The starting design was a nanobody modelled against 5-formyltetrahydrofolate cyclo-ligase from Bacillota, with all three of its CDR loops resting on a helix and the neighbouring strands and loops.

Target: MDKFEARRAARAAQSKMSERERKQADEAISAYVLALAECVEGAVCLYSPLEDEADVSAATRELIAAGRKVFLPVMREGGIKLVQVGARSRFKSGAYGILEPQGEEVAPRDADIALCITPLVAFTSRGGRVGRGKGCYDAFFAQCPCLRAGAAYACRYVRGVRLEAHDVPLDAVITQNGILKAEEIE

Starting nanobody: QVQLVETGGGLVQTGGSLRLSCKASGRTSIILMMGWFRQAPGKERDFVAKIETFRGIETYADSVKGRFTISRDNASNMVYLLMNNLKPEDTAVYYCAAKSNPSGLLSRLSGFDYWGQGTQVTVSS

A model of the two together, with the target as the first chain:
């Protein structure tokens, strides 16, 4: 199936999750993000979740509290920039309704990111990532040699999605069911 | 359930080299990273090196950087510690350790879960 079909199927599957199921999944996903972050040293890039995305905000708070360097993306002309966040960071509504941190903006290549947690619309075999279709994370990963993990509810898995040559695969996918190694995803 | 078995310890003179091996068996697909720790007599257990199982990113304690190399063979579930330019202060029991994807314990995701029995490394003057 193509990426448009995959996005539609994944959104339909998620619409069947109850609010309680989502809360439980969000808690589990954050715990697994923390477990993965322990495997590498250096800065971690997460994301400000949209309403239909896995909510990793607990992991963001815990990493900051543990003294880890944490960055969140801001959307700019020319692609993603990064802002380091702390317990006292202020946020402003930005593009697409995403809360964006205020602070010094740095290019991804300059942030020394060791681990990036990206949101997913869908994921497929071998860590194939389906995003919202803007290519922002593909361009980001080209600048940043980091461990690439997607965070998503398990129901966002879609079999047999056709990907393009410029689509950067993930190293791992985190769901409420655990950390999946990309090479083991069928 | 993962079992770890270290081999390759022994007596070596200052400036010498030694390679430790760690065989992982059991449910090895759940392993997220493996590492080496060491404990000298009367001292606490110290981190030496670790390697994660996704891209093979390596991390070293400052005291061993440039002298020790960790590596992993994914196919055989082996982790190695090549120790060069050994010094008397490297004398310790060396432990292999693994961190796993926890099963059924959502709130317990920190640290290394599995430990080997250890292998003695003695560096003589």
């Amino acid at each position: 199936m193509d990426k448009f079909e995959a996005r539609r199927a994944a959104r339909a599957a998620q619409s069947k999750m109850s609010e309680r199921e989502r809360k439980q999944a969000d808690e589990a996903i954050s715990a697994y993000v923390l477990a993965l972050a322990e495997c590498v040293e250096g800065a971690v890039c997460l994301y400000s979740p949209l309403e239909d995305e896995a909510d990793v905000s607990a992991a963001t708070r815990e990493l900051i509290a543990a003294g880890r360097k944490v960055f969140l993306p801001v959307m700019r002309e020319g692609g993603i920039k990064l802002v380091q966040v702390g317990a006292r960071s202020r946020f402003k509504s930005g593009a697409y309704g995403i809360l964006e941190p205020q602070g010094e903006e740095v290019a991804p290549r300059d942030a020394d990111i060791a681990l990036c947690i990206t949101p997913l619309v869908a994921f497929t075999s071998r860590g194939g990532r389906v995003g919202r279709g803007k290519g922002c994370y593909d361009a980001f990963f080209a600048q940043c040699p980091c461990l690439r993990a997607g965070a998503a509810y398990a129901c966002r898995y879609v079999r047999g999605v056709r990907l393009e040559a410029h689509d950067v695969p993930l190293d791992a996918v985190i769901t409420q069911n655990g950390i999946l190694k990309a090479e083991e995803i069928e | 359930q993962v079992q770890l078995v270290e081999t390759g310890g022994g007596l070596v003179q200052t400036g010498g080299s030694l390679r430790l091996s760690c065989k992982a068996s059991g449910r090895t697909s759940i392993i997220l990273m493996m590492g080496w720790f060491r404990q000298a007599p009367g001292k606490e257990r110290d981190f030496v090196a670790k390697i994660e199982t996704f891209r093979g990113i390596e991390t070293y304690a400052d005291s061993v950087k440039g002298r020790f190399t960790i590596s992993r063979d994914n196919a055989s579930n082996m982790v190695y510690l090549l120790m060069n330019n050994l010094k008397p202060e490297d004398t310790a029991v060396y432990y292999c350790a693994a961190k796993s994807n926890p099963s059924g314990l959502l709130s317990r995701l920190s640290g290394f879960d599995y430990w080997g029995q250890g292998t003695q490394v003695t560096v003589s003057s």

Residues are numbered sequentially along each chain, not by an antibody scheme. In CDR1, Leu32 and Met33 covered the target's Cys39. In CDR2, Phe54 lay among target residues including Leu36, Leu147, Ala172 and Ile179, while Lys50 and Arg55 formed salt bridges with target Glu41 and Asp171, respectively. CDR3 met the helix, where its Lys99 paired with target Glu38. All structures and changes in binding described here were computed, and none was measured in the laboratory.

## Positions 29 and 101

The predicted effect on binding of mutating serine 29 to histidine and asparagine 101 to threonine was strongly unfavorable. Asn101 had hydrogen-bonded to the backbone of target Ile179, whereas the shorter threonine only packed against Ile179 and Tyr32. That lost bond may have mattered, although position 29 also gave up faint contacts with target Lys181 and Glu184.

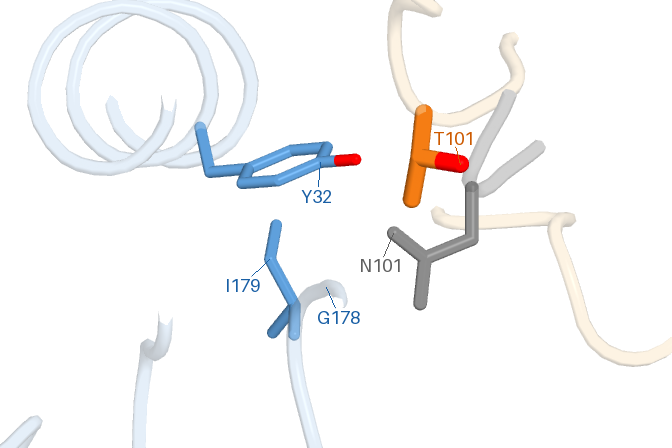
Asparagine 101 (old side chain, gray) to threonine (new, orange), beside target Tyr32, Gly178 and Ile179 (blue). Only one of the repeated predictions is pictured each time, with dashes for its possible hydrogen bonds; the discussion ignores those that don't recur across predictions.

## Positions 32 and 109

Relative to the parent, still the starting design, leucine 32 to phenylalanine with leucine 109 to methionine made a much poorer predicted binder. Leu32 had rested on target Cys39 and Ile179, and Leu109 on target Ala31 and Tyr32. The mutant could not be placed reliably, so crowding by the larger ring remained a conjecture.

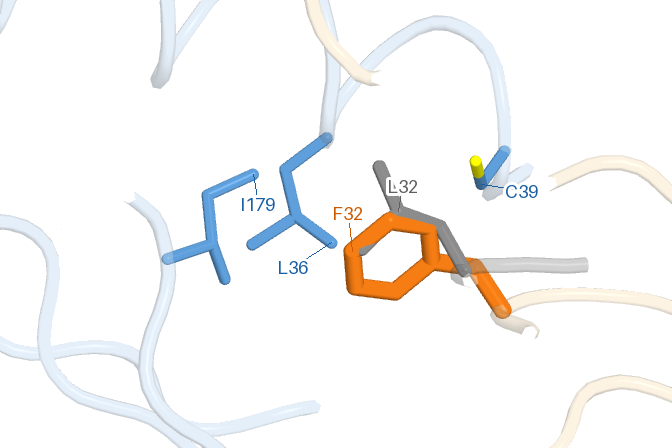
Leucine 32 to phenylalanine, with target Leu36, Cys39 and Ile179.

## Positions 99 and 111

Under lysine 99 to leucine and glycine 111 to alanine, predicted affinity fell sharply. Both original residues had held target Glu38, one by a salt bridge and the other through its backbone. No dependable pose emerged, but leucine cannot pair with a carboxylate, and alanine may have restricted the loop's conformation.

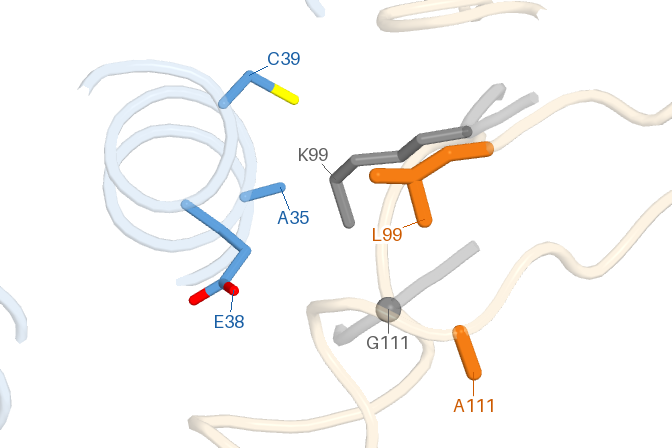
Lysine 99 to leucine and glycine 111 to alanine, near target Ala35, Glu38 and Cys39.

## Positions 55 and 109

Mutating arginine 55 to tyrosine and leucine 109 to asparagine had a very unfavorable computed effect on binding. The mutations removed the charge that had paired with target Asp171 and put a polar group where leucine had met the helix. Either could have been costly, and the modelled complex was too uncertain to show new contacts.

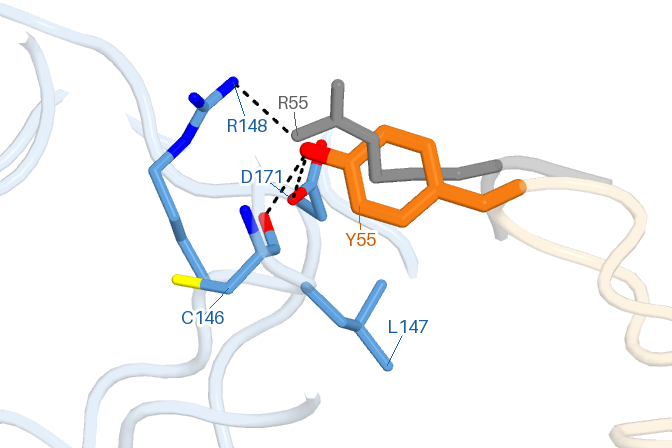
Arginine 55 to tyrosine, with target Cys146, Leu147, Arg148 and Asp171.

## Positions 31 and 33

Isoleucine 31 to tryptophan with methionine 33 to asparagine gave a mutant expected to bind far less well than the parent. The backbone of Ile31 had bonded to target Lys181, and Met33 had covered target Glu38 and Cys39. Added bulk or lost nonpolar packing may have unsettled CDR1, though no trustworthy pose was available to confirm this.

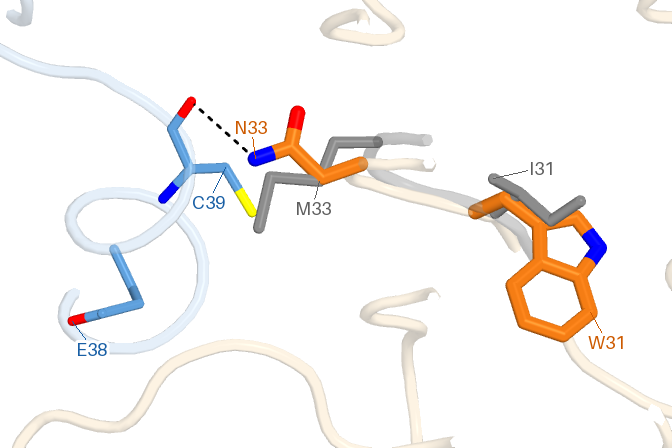
Methionine 33 to asparagine and isoleucine 31 to tryptophan, with target Glu38 and Cys39.

## Positions 55 and 58

With arginine 55 to lysine and glutamate 58 to threonine, predicted affinity rose. Lysine kept the salt bridge to target Asp171 and the hydrogen bond to the backbone of Cys146, and added packing on Leu147, while remaining near the target's like-charged Arg148. Position 58 made no lasting contact before or after, although an indirect contribution could not be excluded. This mutant became the parent.

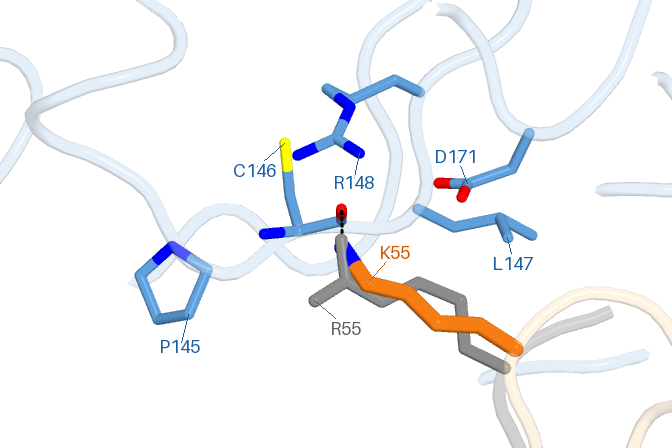
Arginine 55 to lysine, with target Cys146, Leu147, Arg148 and Asp171.

## Positions 54 and 55

The modelled effect on binding of phenylalanine 54 to tyrosine and lysine 55 to phenylalanine was severely unfavorable. Tyr54 retained only target Ile179 and Lys181 from the old ring's surroundings, and Phe55 could not form the salt bridge to target Asp171. The nanobody shifted, and its Ile31 and Thr53 lost their hydrogen bonds to target Lys181.

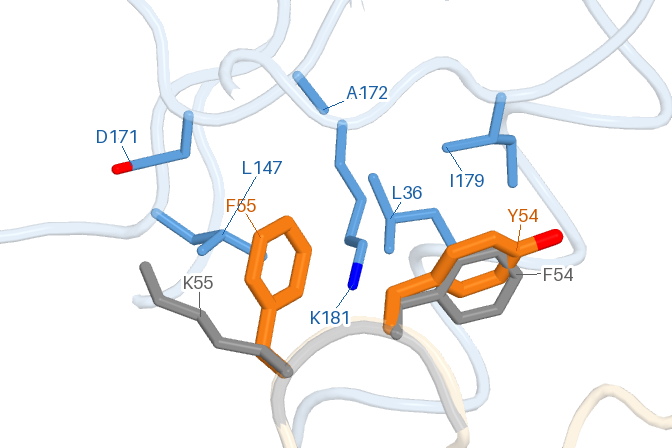
Phenylalanine 54 to tyrosine and lysine 55 to phenylalanine, with the parent laid onto the new pose near target Leu147, Asp171, Ile179 and Lys181.

## Positions 54 and 110

Phenylalanine 54 to leucine with serine 110 to arginine produced a binder predicted to be about equivalent to the parent, and neither mutation was kept. Leucine reached only target Leu147 and Lys181, while arginine, like serine, grazed target Glu38. Retained hydrophobicity and a new bond from the backbone of binder Gly104 to target Tyr32 may have offset the reduced packing.

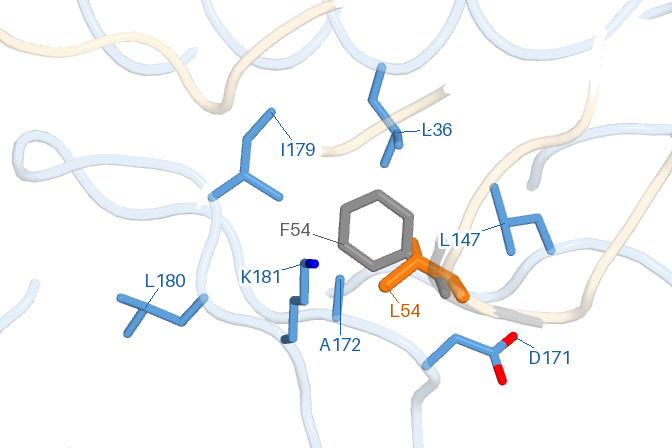
Phenylalanine 54 to leucine, among target Leu36, Leu147, Ala172, Ile179 and Lys181.

## Positions 102 and 109

Under proline 102 to valine and leucine 109 to aspartate, computed affinity moved downward. Proline had packed against target Tyr32 and Ala35, but valine only brushed Tyr32. Position 109 lost its marginal contact with target Glu38. Both looser packing and a new negative charge near an acidic surface were plausible causes.

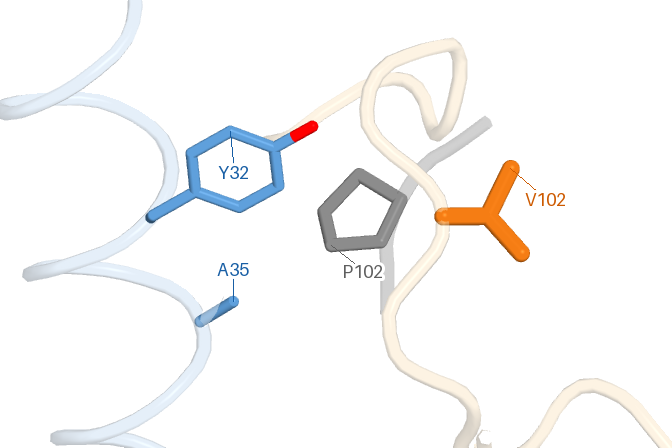
Proline 102 to valine, with target Tyr32 and Ala35.

## Positions 50 and 105

Mutating lysine 50 to histidine and leucine 105 to tyrosine had essentially no predicted effect on binding, so the parent was retained. Position 50 lost its salt bridge to target Glu41 and its bond to the Glu38 backbone, and position 105 left target Ala28. These contacts appeared dispensable, unless new packing of binder Leu106 on target Ala31 compensated.

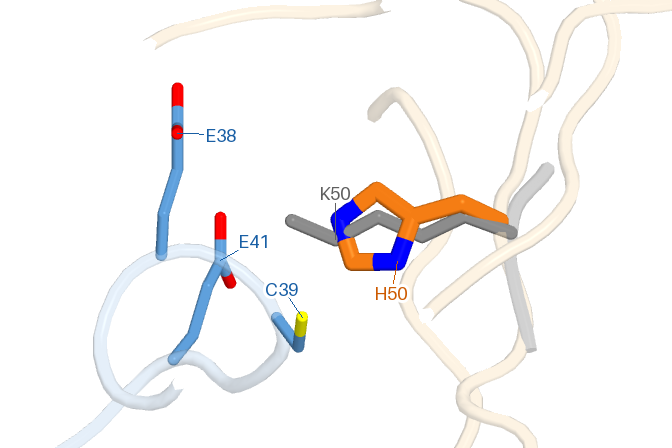
Lysine 50 to histidine, with target Glu38, Cys39 and Glu41.

## Positions 99 and 101

Compared with the parent, lysine 99 to histidine with asparagine 101 to tyrosine made a far weaker predicted binder. Histidine bonded to the backbone of target Ala35 but formed no salt bridge with Glu38. Tyrosine packed on target Tyr32, Gly178 and Ile179 without asparagine's hydrogen bond, and bonds to target Lys181 also disappeared. Broader packing apparently did not replace these polar links.

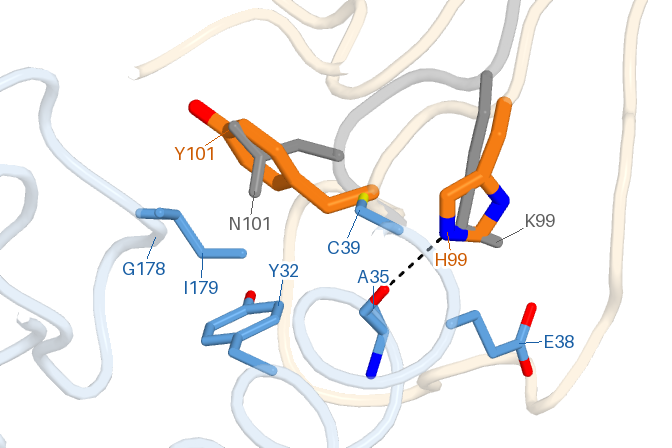
Lysine 99 to histidine and asparagine 101 to tyrosine, with target Tyr32, Ala35, Glu38 and Ile179.

## Positions 53 and 54

With threonine 53 to aspartate and phenylalanine 54 to asparagine, modelled affinity dropped steeply. Aspartate turned a hydrogen bond with target Lys181 into a salt bridge, but the small, polar Asn54 scarcely reached the surface that phenylalanine had covered. The pose moved and binder Lys55 lost its bond to target Cys146, suggesting that the new charge pair could not make up for the vacated hydrophobic patch.

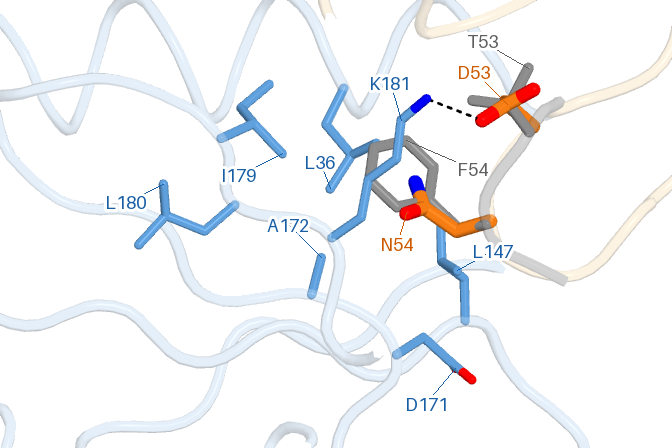
Phenylalanine 54 to asparagine and threonine 53 to aspartate, with target Leu147, Asp171 and Lys181.

## Positions 53 and 54 revisited

The expected effect on binding of threonine 53 to tyrosine and phenylalanine 54 to proline was strongly adverse. The mutations replaced a hydrogen-bonding partner of target Lys181 and the ring covering the hydrophobic patch. Proline may also have distorted CDR2, but the mutant's placement was too doubtful to tell.

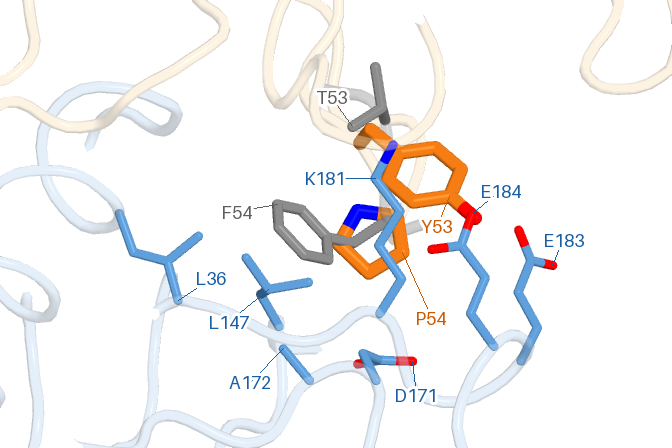
Phenylalanine 54 to proline and threonine 53 to tyrosine, laid onto the parent's pose near target Leu36, Leu147, Asp171 and Lys181.

## Positions 99 and 101 revisited

Lysine 99 to histidine with asparagine 101 to aspartate yielded a much poorer predicted binder than the parent. His99 again lacked the salt bridge to target Glu38, and Asp101 lost the bond to the backbone of target Ile179. Aspartate resembles asparagine in shape but has no amide to donate a hydrogen bond, which could explain the latter loss. The cost of each mutation alone remained unknown.

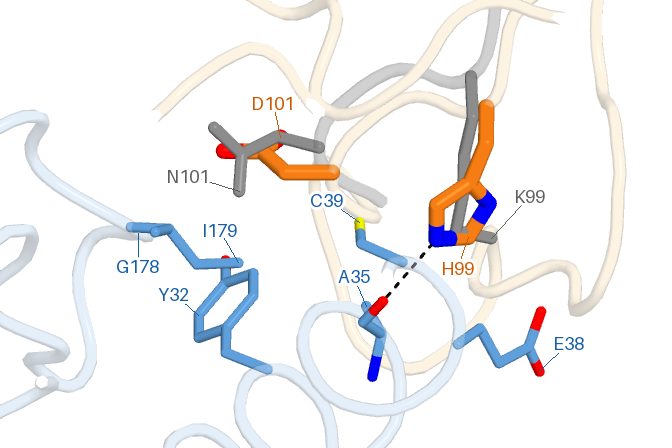
Lysine 99 to histidine and asparagine 101 to aspartate, with target Ala35, Glu38, Gly178 and Ile179.

## Positions 99 and 110

Under lysine 99 to tyrosine and serine 110 to tyrosine, predicted affinity declined. Tyr99 lay along target Ala35, Glu38 and Cys39 without a charge to offer, and position 110 lost its slight contact with Glu38. Binder Asn101, though unchanged, also lost its bond to target Ile179, again hinting that the polar links of CDR3 mattered.

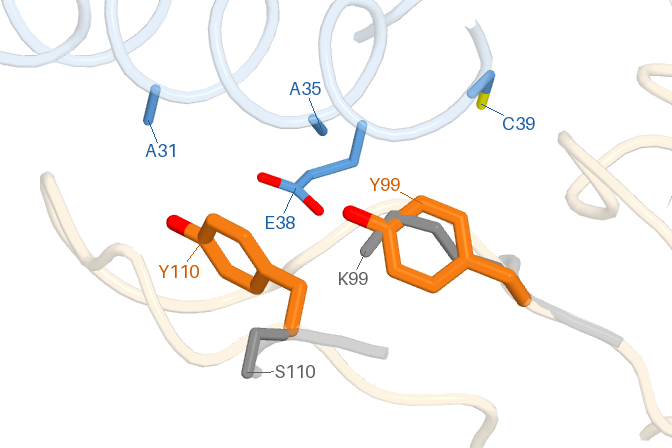
Lysine 99 to tyrosine and serine 110 to tyrosine, with target Ala31, Ala35, Glu38 and Cys39.

## Positions 32 and 110

Mutating leucine 32 to isoleucine and serine 110 to arginine had a favorable computed effect on binding, and both mutations were carried forward. Ile32 stayed on target Cys39 but released Ile179, while Arg110 packed against target Glu38, which serine had only skimmed. Positive charge may have suited this acidic region, yet Arg110 had brought no net gain alongside Leu54, so it could not be given sole credit.

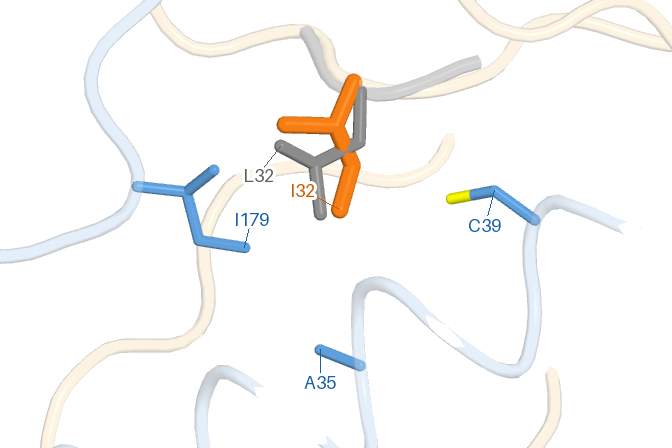
Leucine 32 to isoleucine, with target Ala35, Cys39 and Ile179.

## Positions 52 and 104

Relative to this new parent, glutamate 52 to valine with glycine 104 to glutamate made a better predicted binder, and both mutations were kept. Val52 remained on target Cys39 but left Leu147, and position 104 lost a faint contact with target Tyr32. Target Lys181 gained a bond to the backbone of binder Ser29 and lost one to Thr53, while binder Phe54 left target Leu36 and Ile179 and met Asp171. These mixed changes did not clearly explain the gain, though removing a carboxylate from nonpolar surroundings may have helped.

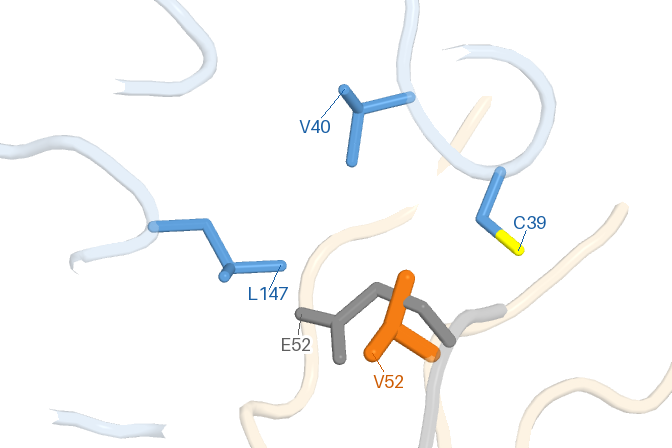
Glutamate 52 to valine, with target Cys39, Val40 and Leu147.

## The resulting design and the target's preferences

This last mutant was the best overall and was predicted to bind far better than the starting design. It carried Ile32, Val52, Lys55, Thr58, Glu104 and Arg110.

Final nanobody: QVQLVETGGGLVQTGGSLRLSCKASGRTSIIIMMGWFRQAPGKERDFVAKIVTFKGITTYADSVKGRFTISRDNASNMVYLLMNNLKPEDTAVYYCAAKSNPSELLSRLRGFDYWGQGTQVTVSS

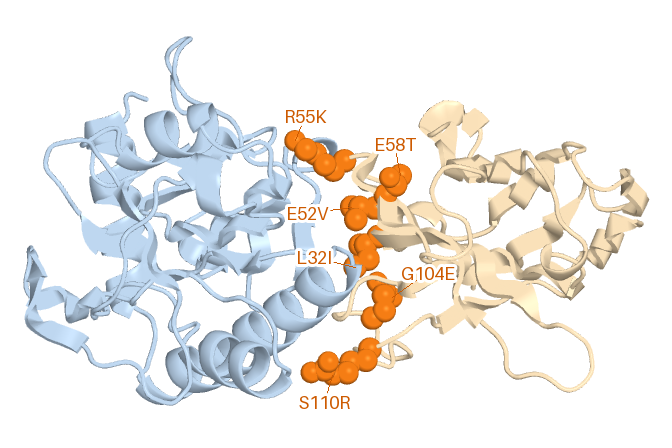
The final complex, with the target in pale blue, the binder in pale orange and the side chains that differ from the start as orange spheres.

Because the mutations came in pairs, preferences at single positions were inferred. The predictions favored positive side chains facing the target's acids, particularly Lys99 against Glu38 and Lys55 against Asp171, whereas the binder's salt bridge to target Glu41 seemed expendable. In CDR3 they also favored the amide of Asn101 at the backbone of target Ile179, Pro102 against target Tyr32 and Ala35, and Gly111 bonding through its backbone to target Glu38.

Among these polar anchors, the predictions favored nonpolar side chains of moderate size, with the binder's Ile32, Met33 and Val52 around target Cys39, and phenylalanine or leucine at binder position 54. They disfavored mutants that placed polar residues or proline at 54, introduced aromatic bulk at 31 or 32, or traded the charges at 55 and 99 or the hydrogen bond at 101 for packing alone.